Researcher: The target is a T9SS type A sorting domain-containing protein from a Chlorobiota bacterium: MKQALRILMWLGATVALWASWSSPPQTGSSPPILQPSLQQSDRRTIADSLPRENRIHSIRESNGEYLLVIELATDQMRLDIGVYNLLGKRVATVYQGRAAAGVREYPIPTAGLPNGIYICVVQGNGFRLAQKFALSR

The starting design is a 69-residue minibinder: MTFFEEFREAFEAFKRELRRSDDPEAVKQRYQERLSRLLNKYDDVDINDVLERFRDEGKFYEAFERALQ

Co-folded model of the target and the binder:
Amino acid sequence: MKQALRILMWLGATVALWASWSSPPQTGSSPPILQPSLQQSDRRTIADSLPRENRIHSIRESNGEYLLVIELATDQMRLDIGVYNLLGKRVATVYQGRAAAGVREYPIPTAGLPNGIYICVVQGNGFRLAQKFALSR
Amino acid sequence: MTFFEEFREAFEAFKRELRRSDDPEAVKQRYQERLSRLLNKYDDVDINDVLERFRDEGKFYEAFERALQ
């Protein structure tokens, strides 16, 4: 339900811009044929879009070094990965830039950070993911 | 008691202490230490669920959202 509302709001704004000078029938033809739940539910097995999703697989630790493993569903033009303390302050940048779809690994810079729990945030086009990790040395 | 109940209690205490303190950095550090202990106690908590649950609530939500952009 929440995801369907988000999609409809996004699509609705686009349609309104394209039809502004056209005749009223485009705006007057209400979209009852675009029943969001029915159209979305007939794709219950969206396997061709499911094999990859944006996710954080793990944050691995070895000898005081931390490795972020993520999966990207699509190429990213502006991937931004940062480390935040529990007060929400950004204390390190893991990566900023372009990234290809697939599994990616990034070393997490932890030099100078006191021991404690931190939040790693992966942000890209249309998604934001967060995972905590403990820094212990 | 649940993680969310303890988290809310920690945040409310932080707000009270911050309002009456002349040393806000010490209050922030104590709060960060308390949150660390809470997250160690509930080590299987998914931060995405925490952020989604508190999306509309309180200044704690706003602080986290600002940090995450």

Where do they meet?

Modeller: Binder helix 2 lies against the target's L86 and L87 loop and reaches I117 and K132. Helix 3 meets target strand residues I119, A130 and K132. All structures and outcomes here are computed, with nothing measured experimentally.

Researcher: In helix 3, I47 touches target I119, A130 and K132, N48 hydrogen-bonds to the A130 backbone, and F54 has no steady contact. How would you categorise I47->E, N48->V and F54->L together?

Modeller: Affinity-enhancing in the prediction, so they carry forward. The pose shifts: E47 hydrogen-bonds to the target's K132 backbone, V48 lies along R128 to A130, and L54 meets L86. Binder L51 also gains target Y84 and V121. Broader packing probably helps, though no single change can take credit.

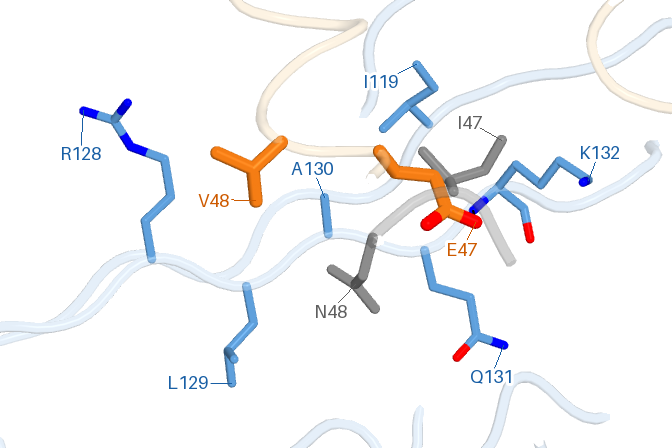
I47->E and N48->V beside target I119 and R128 to K132, with old side chains gray, new ones orange and target residues blue. Here and below, any dashes link polar atoms that lie close in one sampled model; a bond that most other predictions lack is treated as absent in the text.

Researcher: Binder E52 forms a salt bridge with target R128. Would E52->Q mature affinity?

Modeller: No, predicted affinity stays flat, and E52 remains. Neutral glutamine only grazes R128, suggesting the bridge contributes little.

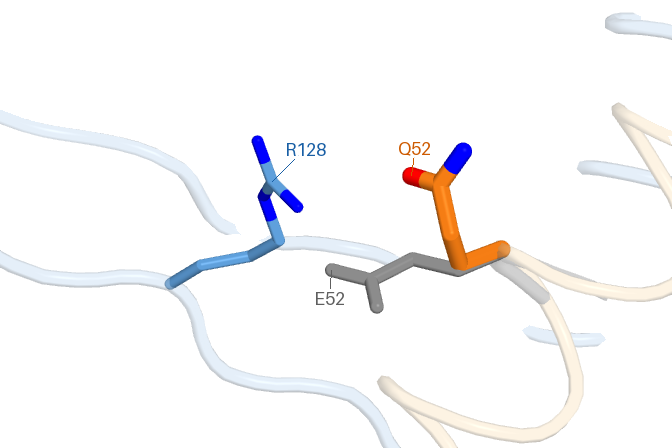
E52->Q overlaid beside target R128.

Researcher: In helix 2, L39 contacts target L86 and I117, and its backbone hydrogen-bonds to K132. Say whether L39->H raises binding.

Modeller: It doesn't; predicted binding falls sharply, so L39 stays. No reliable pose emerges. A polar ring probably suits those hydrophobic neighbours poorly.

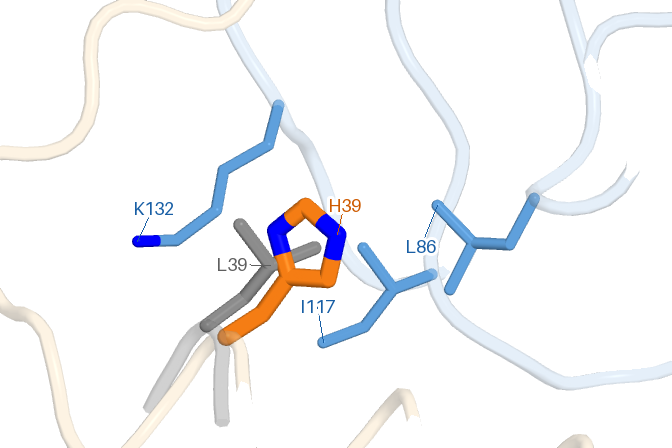
L39->H overlaid near target L86, I117 and K132.

Researcher: K28, also in helix 2, rests against target L87. Categorise K28->R.

Modeller: Strongly affinity-reducing in the model, and dropped. The binder cannot be placed confidently. Arginine keeps the charge, and the contacts don't explain the loss.

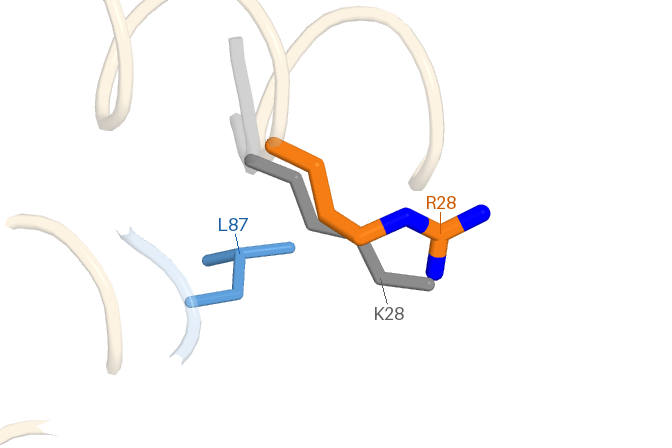
K28->R beside target L87.

Researcher: Binder Q32 touches target L86 and L87, while R55 touches G88. Would Q32->F with R55->T mature affinity?

Modeller: Yes, predicted affinity matures, making this the best design so far. F32 covers target N85 to L87, T55 only skims the loop, and binder F14 gains L87. Burying the leucines under a ring may help, but neither change is isolated.

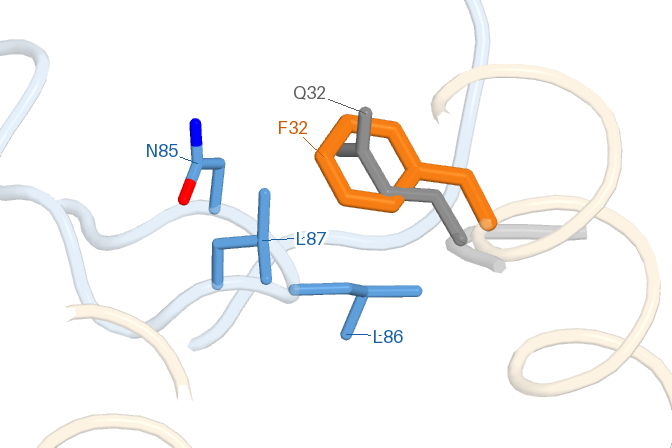
Q32->F beside target N85, L86 and L87.

Researcher: Binder L54 sits against target L86. Does L54->F raise binding?

Modeller: It doesn't; modelled binding drops steeply, and L54 stays. The pose becomes uncertain, perhaps because the ring is too bulky beside L86. This suggests leucine contributed to the first design's gain.

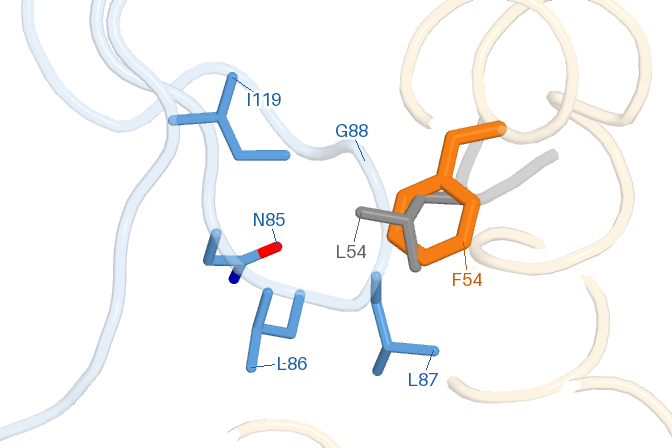
L54->F overlaid near target N85 to G88 and I119.

Researcher: In helix 2, F32 covers target N85 to L87, L35 touches L86, and N40 grazes I117 and K132. Categorise F32->E, L35->M and N40->D.

Modeller: Strongly affinity-reducing, as computed; none is kept. E32 scarcely reaches the loop, M35 still meets L86, and D40 brushes K132. A charge beside the target's leucines may be costly, though the effects can't be separated.

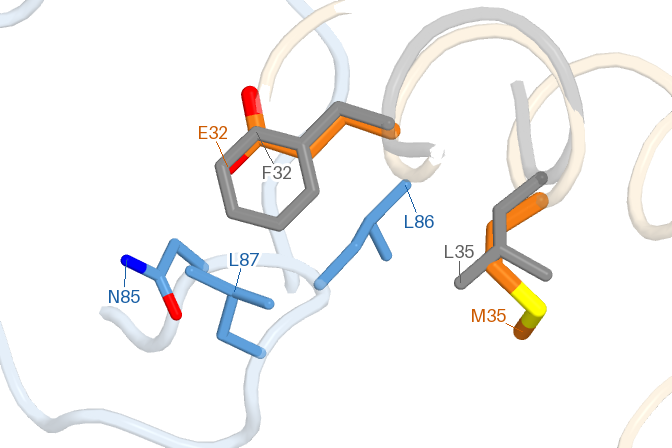
F32->E and L35->M beside target N85, L86 and L87.

Researcher: Binder L39 contacts target L86, I117 and K132, L51 contacts Y84 and V121, and G58 grazes L87. Would L39->R, L51->V and G58->S mature affinity?

Modeller: No, they severely erode predicted affinity and are discarded. There is no dependable pose. Burying arginine's charge or shortening residue 51 could each spoil hydrophobic packing.

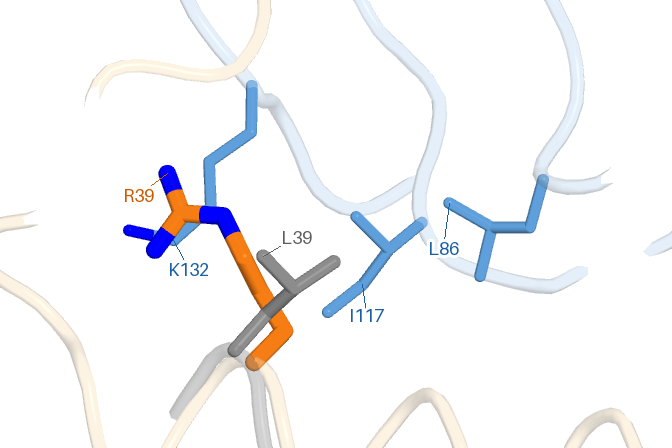
L39->R overlaid near target L86, I117 and K132.

Researcher: Say whether L51->F alone, at that contact with target Y84 and V121, raises binding.

Modeller: It does in the prediction, and F51 carries forward. It keeps both partners and adds target R128. The larger aromatic side chain probably fills this patch of the strands more fully.

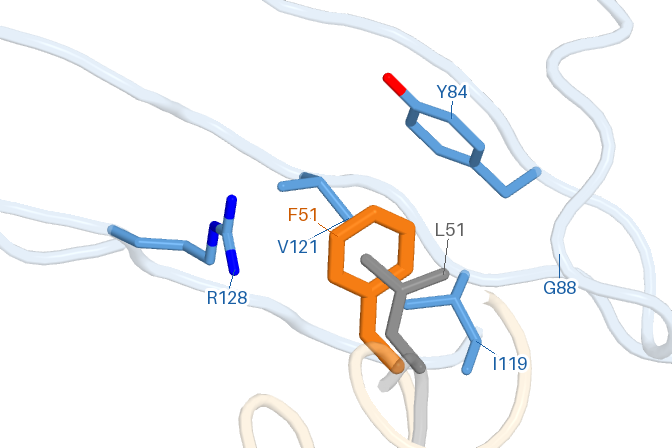
L51->F among target Y84, V121 and R128.

Researcher: Binder F32 covers target N85 to L87, and S36 touches I117. Categorise F32->Q with S36->M.

Modeller: Affinity-reducing by prediction, so the pair is dropped. Q32 holds only L87, while M36 still meets I117. Reduced loop coverage may be responsible, with methionine adding no new partner.

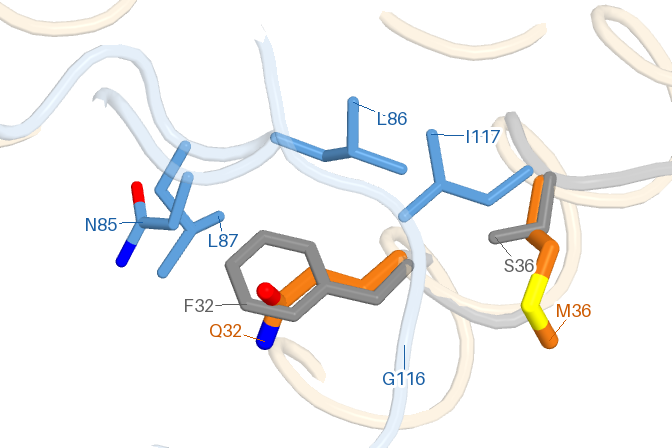
F32->Q and S36->M near target N85 to L87 and I117.

Researcher: V50 in helix 3 lightly brushes target I119. Would V50->Y mature affinity?

Modeller: No, expected affinity erodes badly, and V50 stays. The model finds no convincing pose; there may be too little room for tyrosine.

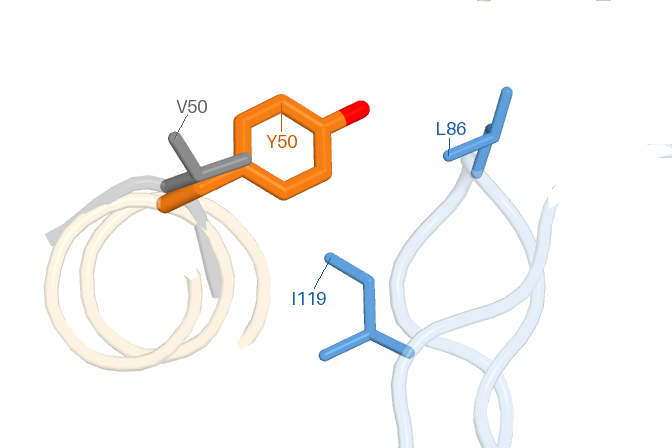
V50->Y overlaid near target L86 and I119.

Researcher: Binder L39 currently touches target L86 and K132. Does L39->K raise binding?

Modeller: It doesn't; it greatly lowers predicted binding and is rejected. As with histidine and arginine, no trustworthy pose results, suggesting this position needs a nonpolar side chain.

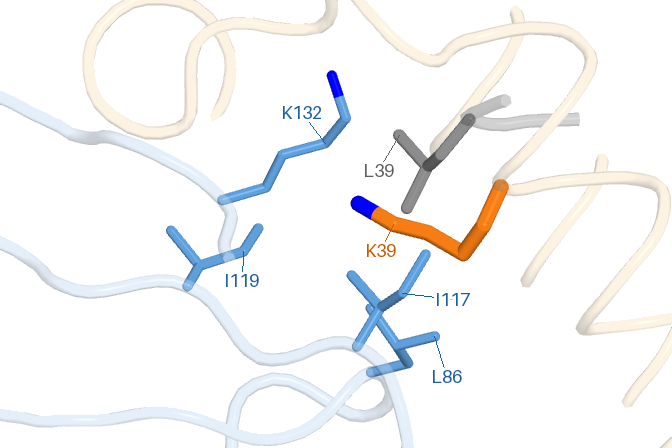
L39->K overlaid near target L86, I117, I119 and K132.

Researcher: D49 in helix 3 has no steady target contact. Categorise D49->E.

Modeller: Affinity-enhancing in the model, giving the best design so far. E49 is longer, with the same charge, but also lacks a steady partner, so contacts don't explain the gain.

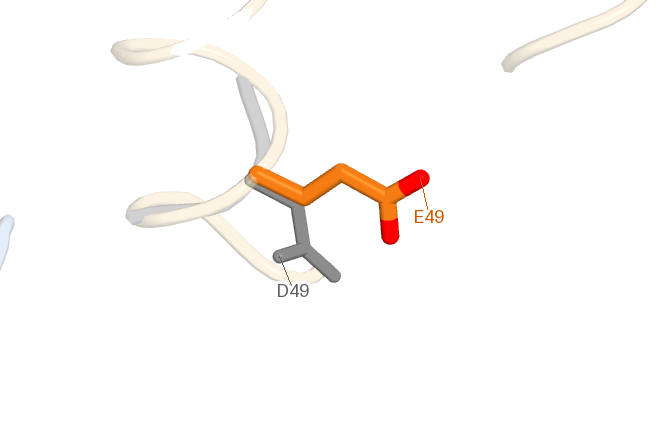
D49->E overlaid, with no target residue close enough to draw.

Researcher: Would F32->M, where the binder covers target N85 to L87, mature affinity?

Modeller: No, computed affinity stays level, and F32 remains. Methionine reaches the same residues, although binder F14 loses L87. An aromatic ring seems unnecessary here.

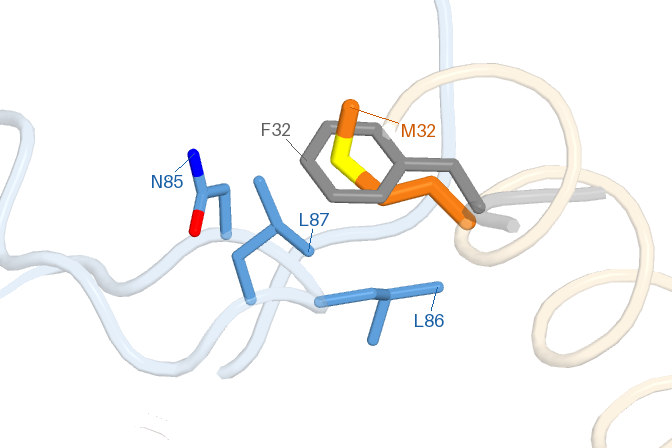
F32->M beside target N85, L86 and L87.

Researcher: F32 still covers that loop, and binder G58 grazes target L87. Say whether F32->Q with G58->R raises binding.

Modeller: It does, as modelled, and both carry forward. The pose shifts: Q32 touches target L86 and L87, R58 lies against G88 and K89, and binder Y61 hydrogen-bonds to the L87 backbone. Since glutamine lost ground when paired with M36, arginine's reach plausibly helps, but it isn't tested alone.

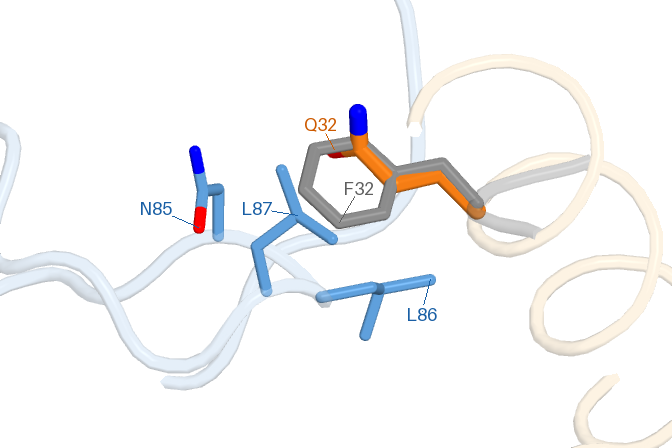
F32->Q overlaid beside target N85, L86 and L87.

Researcher: Binder loop residue D43 now has no steady target contact. Categorise D43->K.

Modeller: Affinity-neutral in the prediction, so D43 stays. The pose shifts, but lysine finds no lasting partner, which may be why reversing the charge matters little.

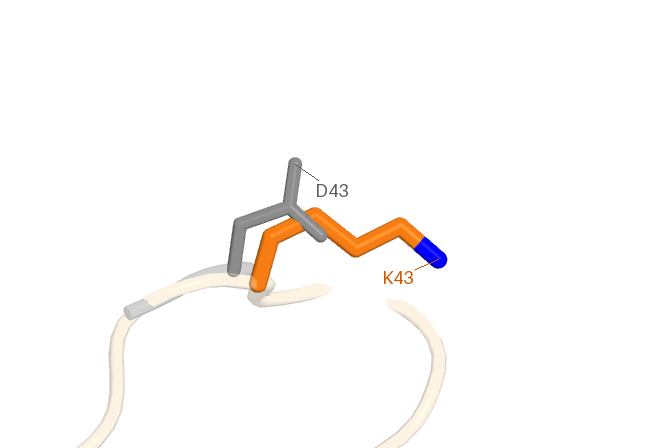
D43->K overlaid, with no target residue close enough to draw.

Researcher: F4 in helix 1 likewise lacks a steady target contact. Would F4->E with D43->K mature affinity?

Modeller: No, predicted affinity is about the same, and neither is kept. E4 finds no partner, K43 grazes target K132, and binder E47 loses its hydrogen bond there, so that bond may be dispensable.

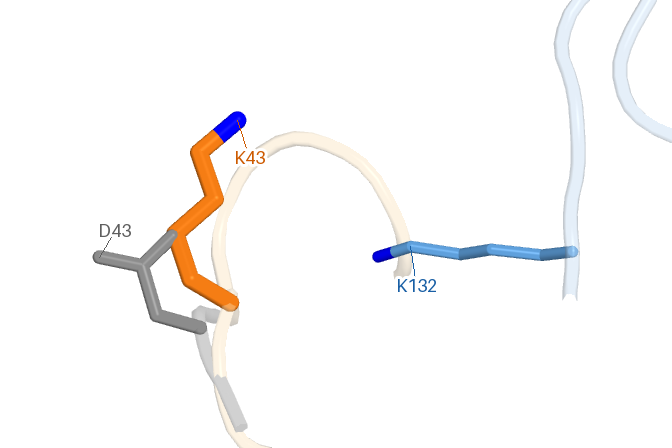
D43->K beside target K132.

Researcher: Binder K28 rests on target L87, while F4 is off the interface. Does F4->E with K28->A raise binding?

Modeller: It doesn't; modelled binding is flat, and the best design so far stands. A28 still touches L87. Binder Y61 loses its hydrogen bond, while Y31 gains target L87 and Y42 bonds to K132, perhaps compensating. Lysine's charge appears inessential.

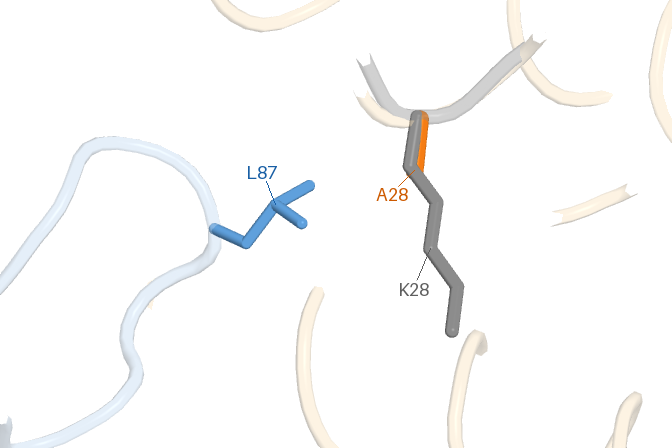
K28->A beside target L87.

Researcher: Binder F51 contacts target Y84, V121 and R128, L54 contacts L86, and R58 contacts G88 and K89. Categorise F51->L, L54->R and R58->F.

Modeller: Strongly affinity-reducing by prediction, and discarded. No pose is reliable. Placing a charge against L86 is a plausible cause, but the other changes also undo parts of earlier gains.

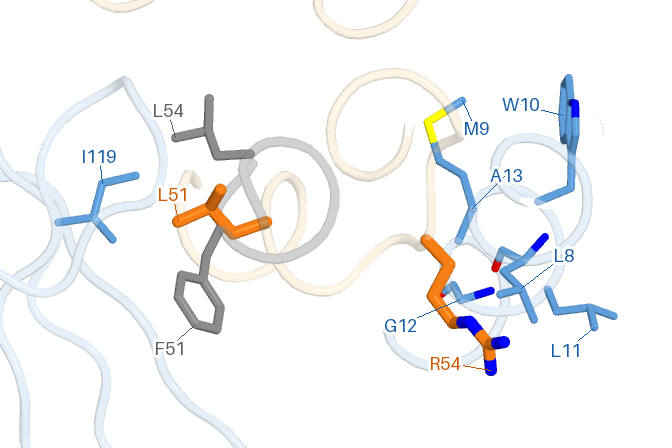
F51->L and L54->R overlaid on the earlier pose, with target L8 to A13 and I119.

Researcher: Which design is best overall?

Modeller: The one carrying I47->E, N48->V, D49->E, L51->F, F54->L, R55->T and G58->R, with position 32 back at glutamine. It is predicted to bind far better than the start, with a confident interface.

Its sequence is: MTFFEEFREAFEAFKRELRRSDDPEAVKQRYQERLSRLLNKYDDVDEVEVFERLTDERKFYEAFERALQ

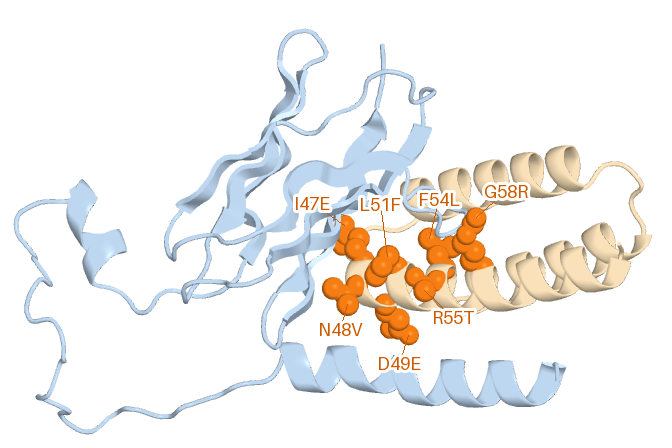
The final complex, with the target pale blue, the binder pale orange and side chains that differ from the start as orange spheres.

Researcher: What does this target want from a binder?

Modeller: The predictions favor closely fitted hydrophobic packing over the target's L86 and L87 loop and neighbouring strands. That means leucines at binder positions 39 and 54 against L86, alongside L35, a compact residue at 50 against I119, and phenylalanine at 51 across Y84, V121 and R128.

Around that core, they favor binder E47 and V48 along target R128 to K132, and R58 reaching G88 and K89 while Y61 bonds to the L87 backbone, though that evidence comes from combined changes. Binder position 32 accepts phenylalanine or methionine, or glutamine alongside R58. Charge seems to matter little at 43 and 52.

The predictions argue against polar or charged residues at binder position 39, large rings at 50 or 54, and arginine at 28. Less certainly, they also disfavor glutamate at 32 and arginine at 54.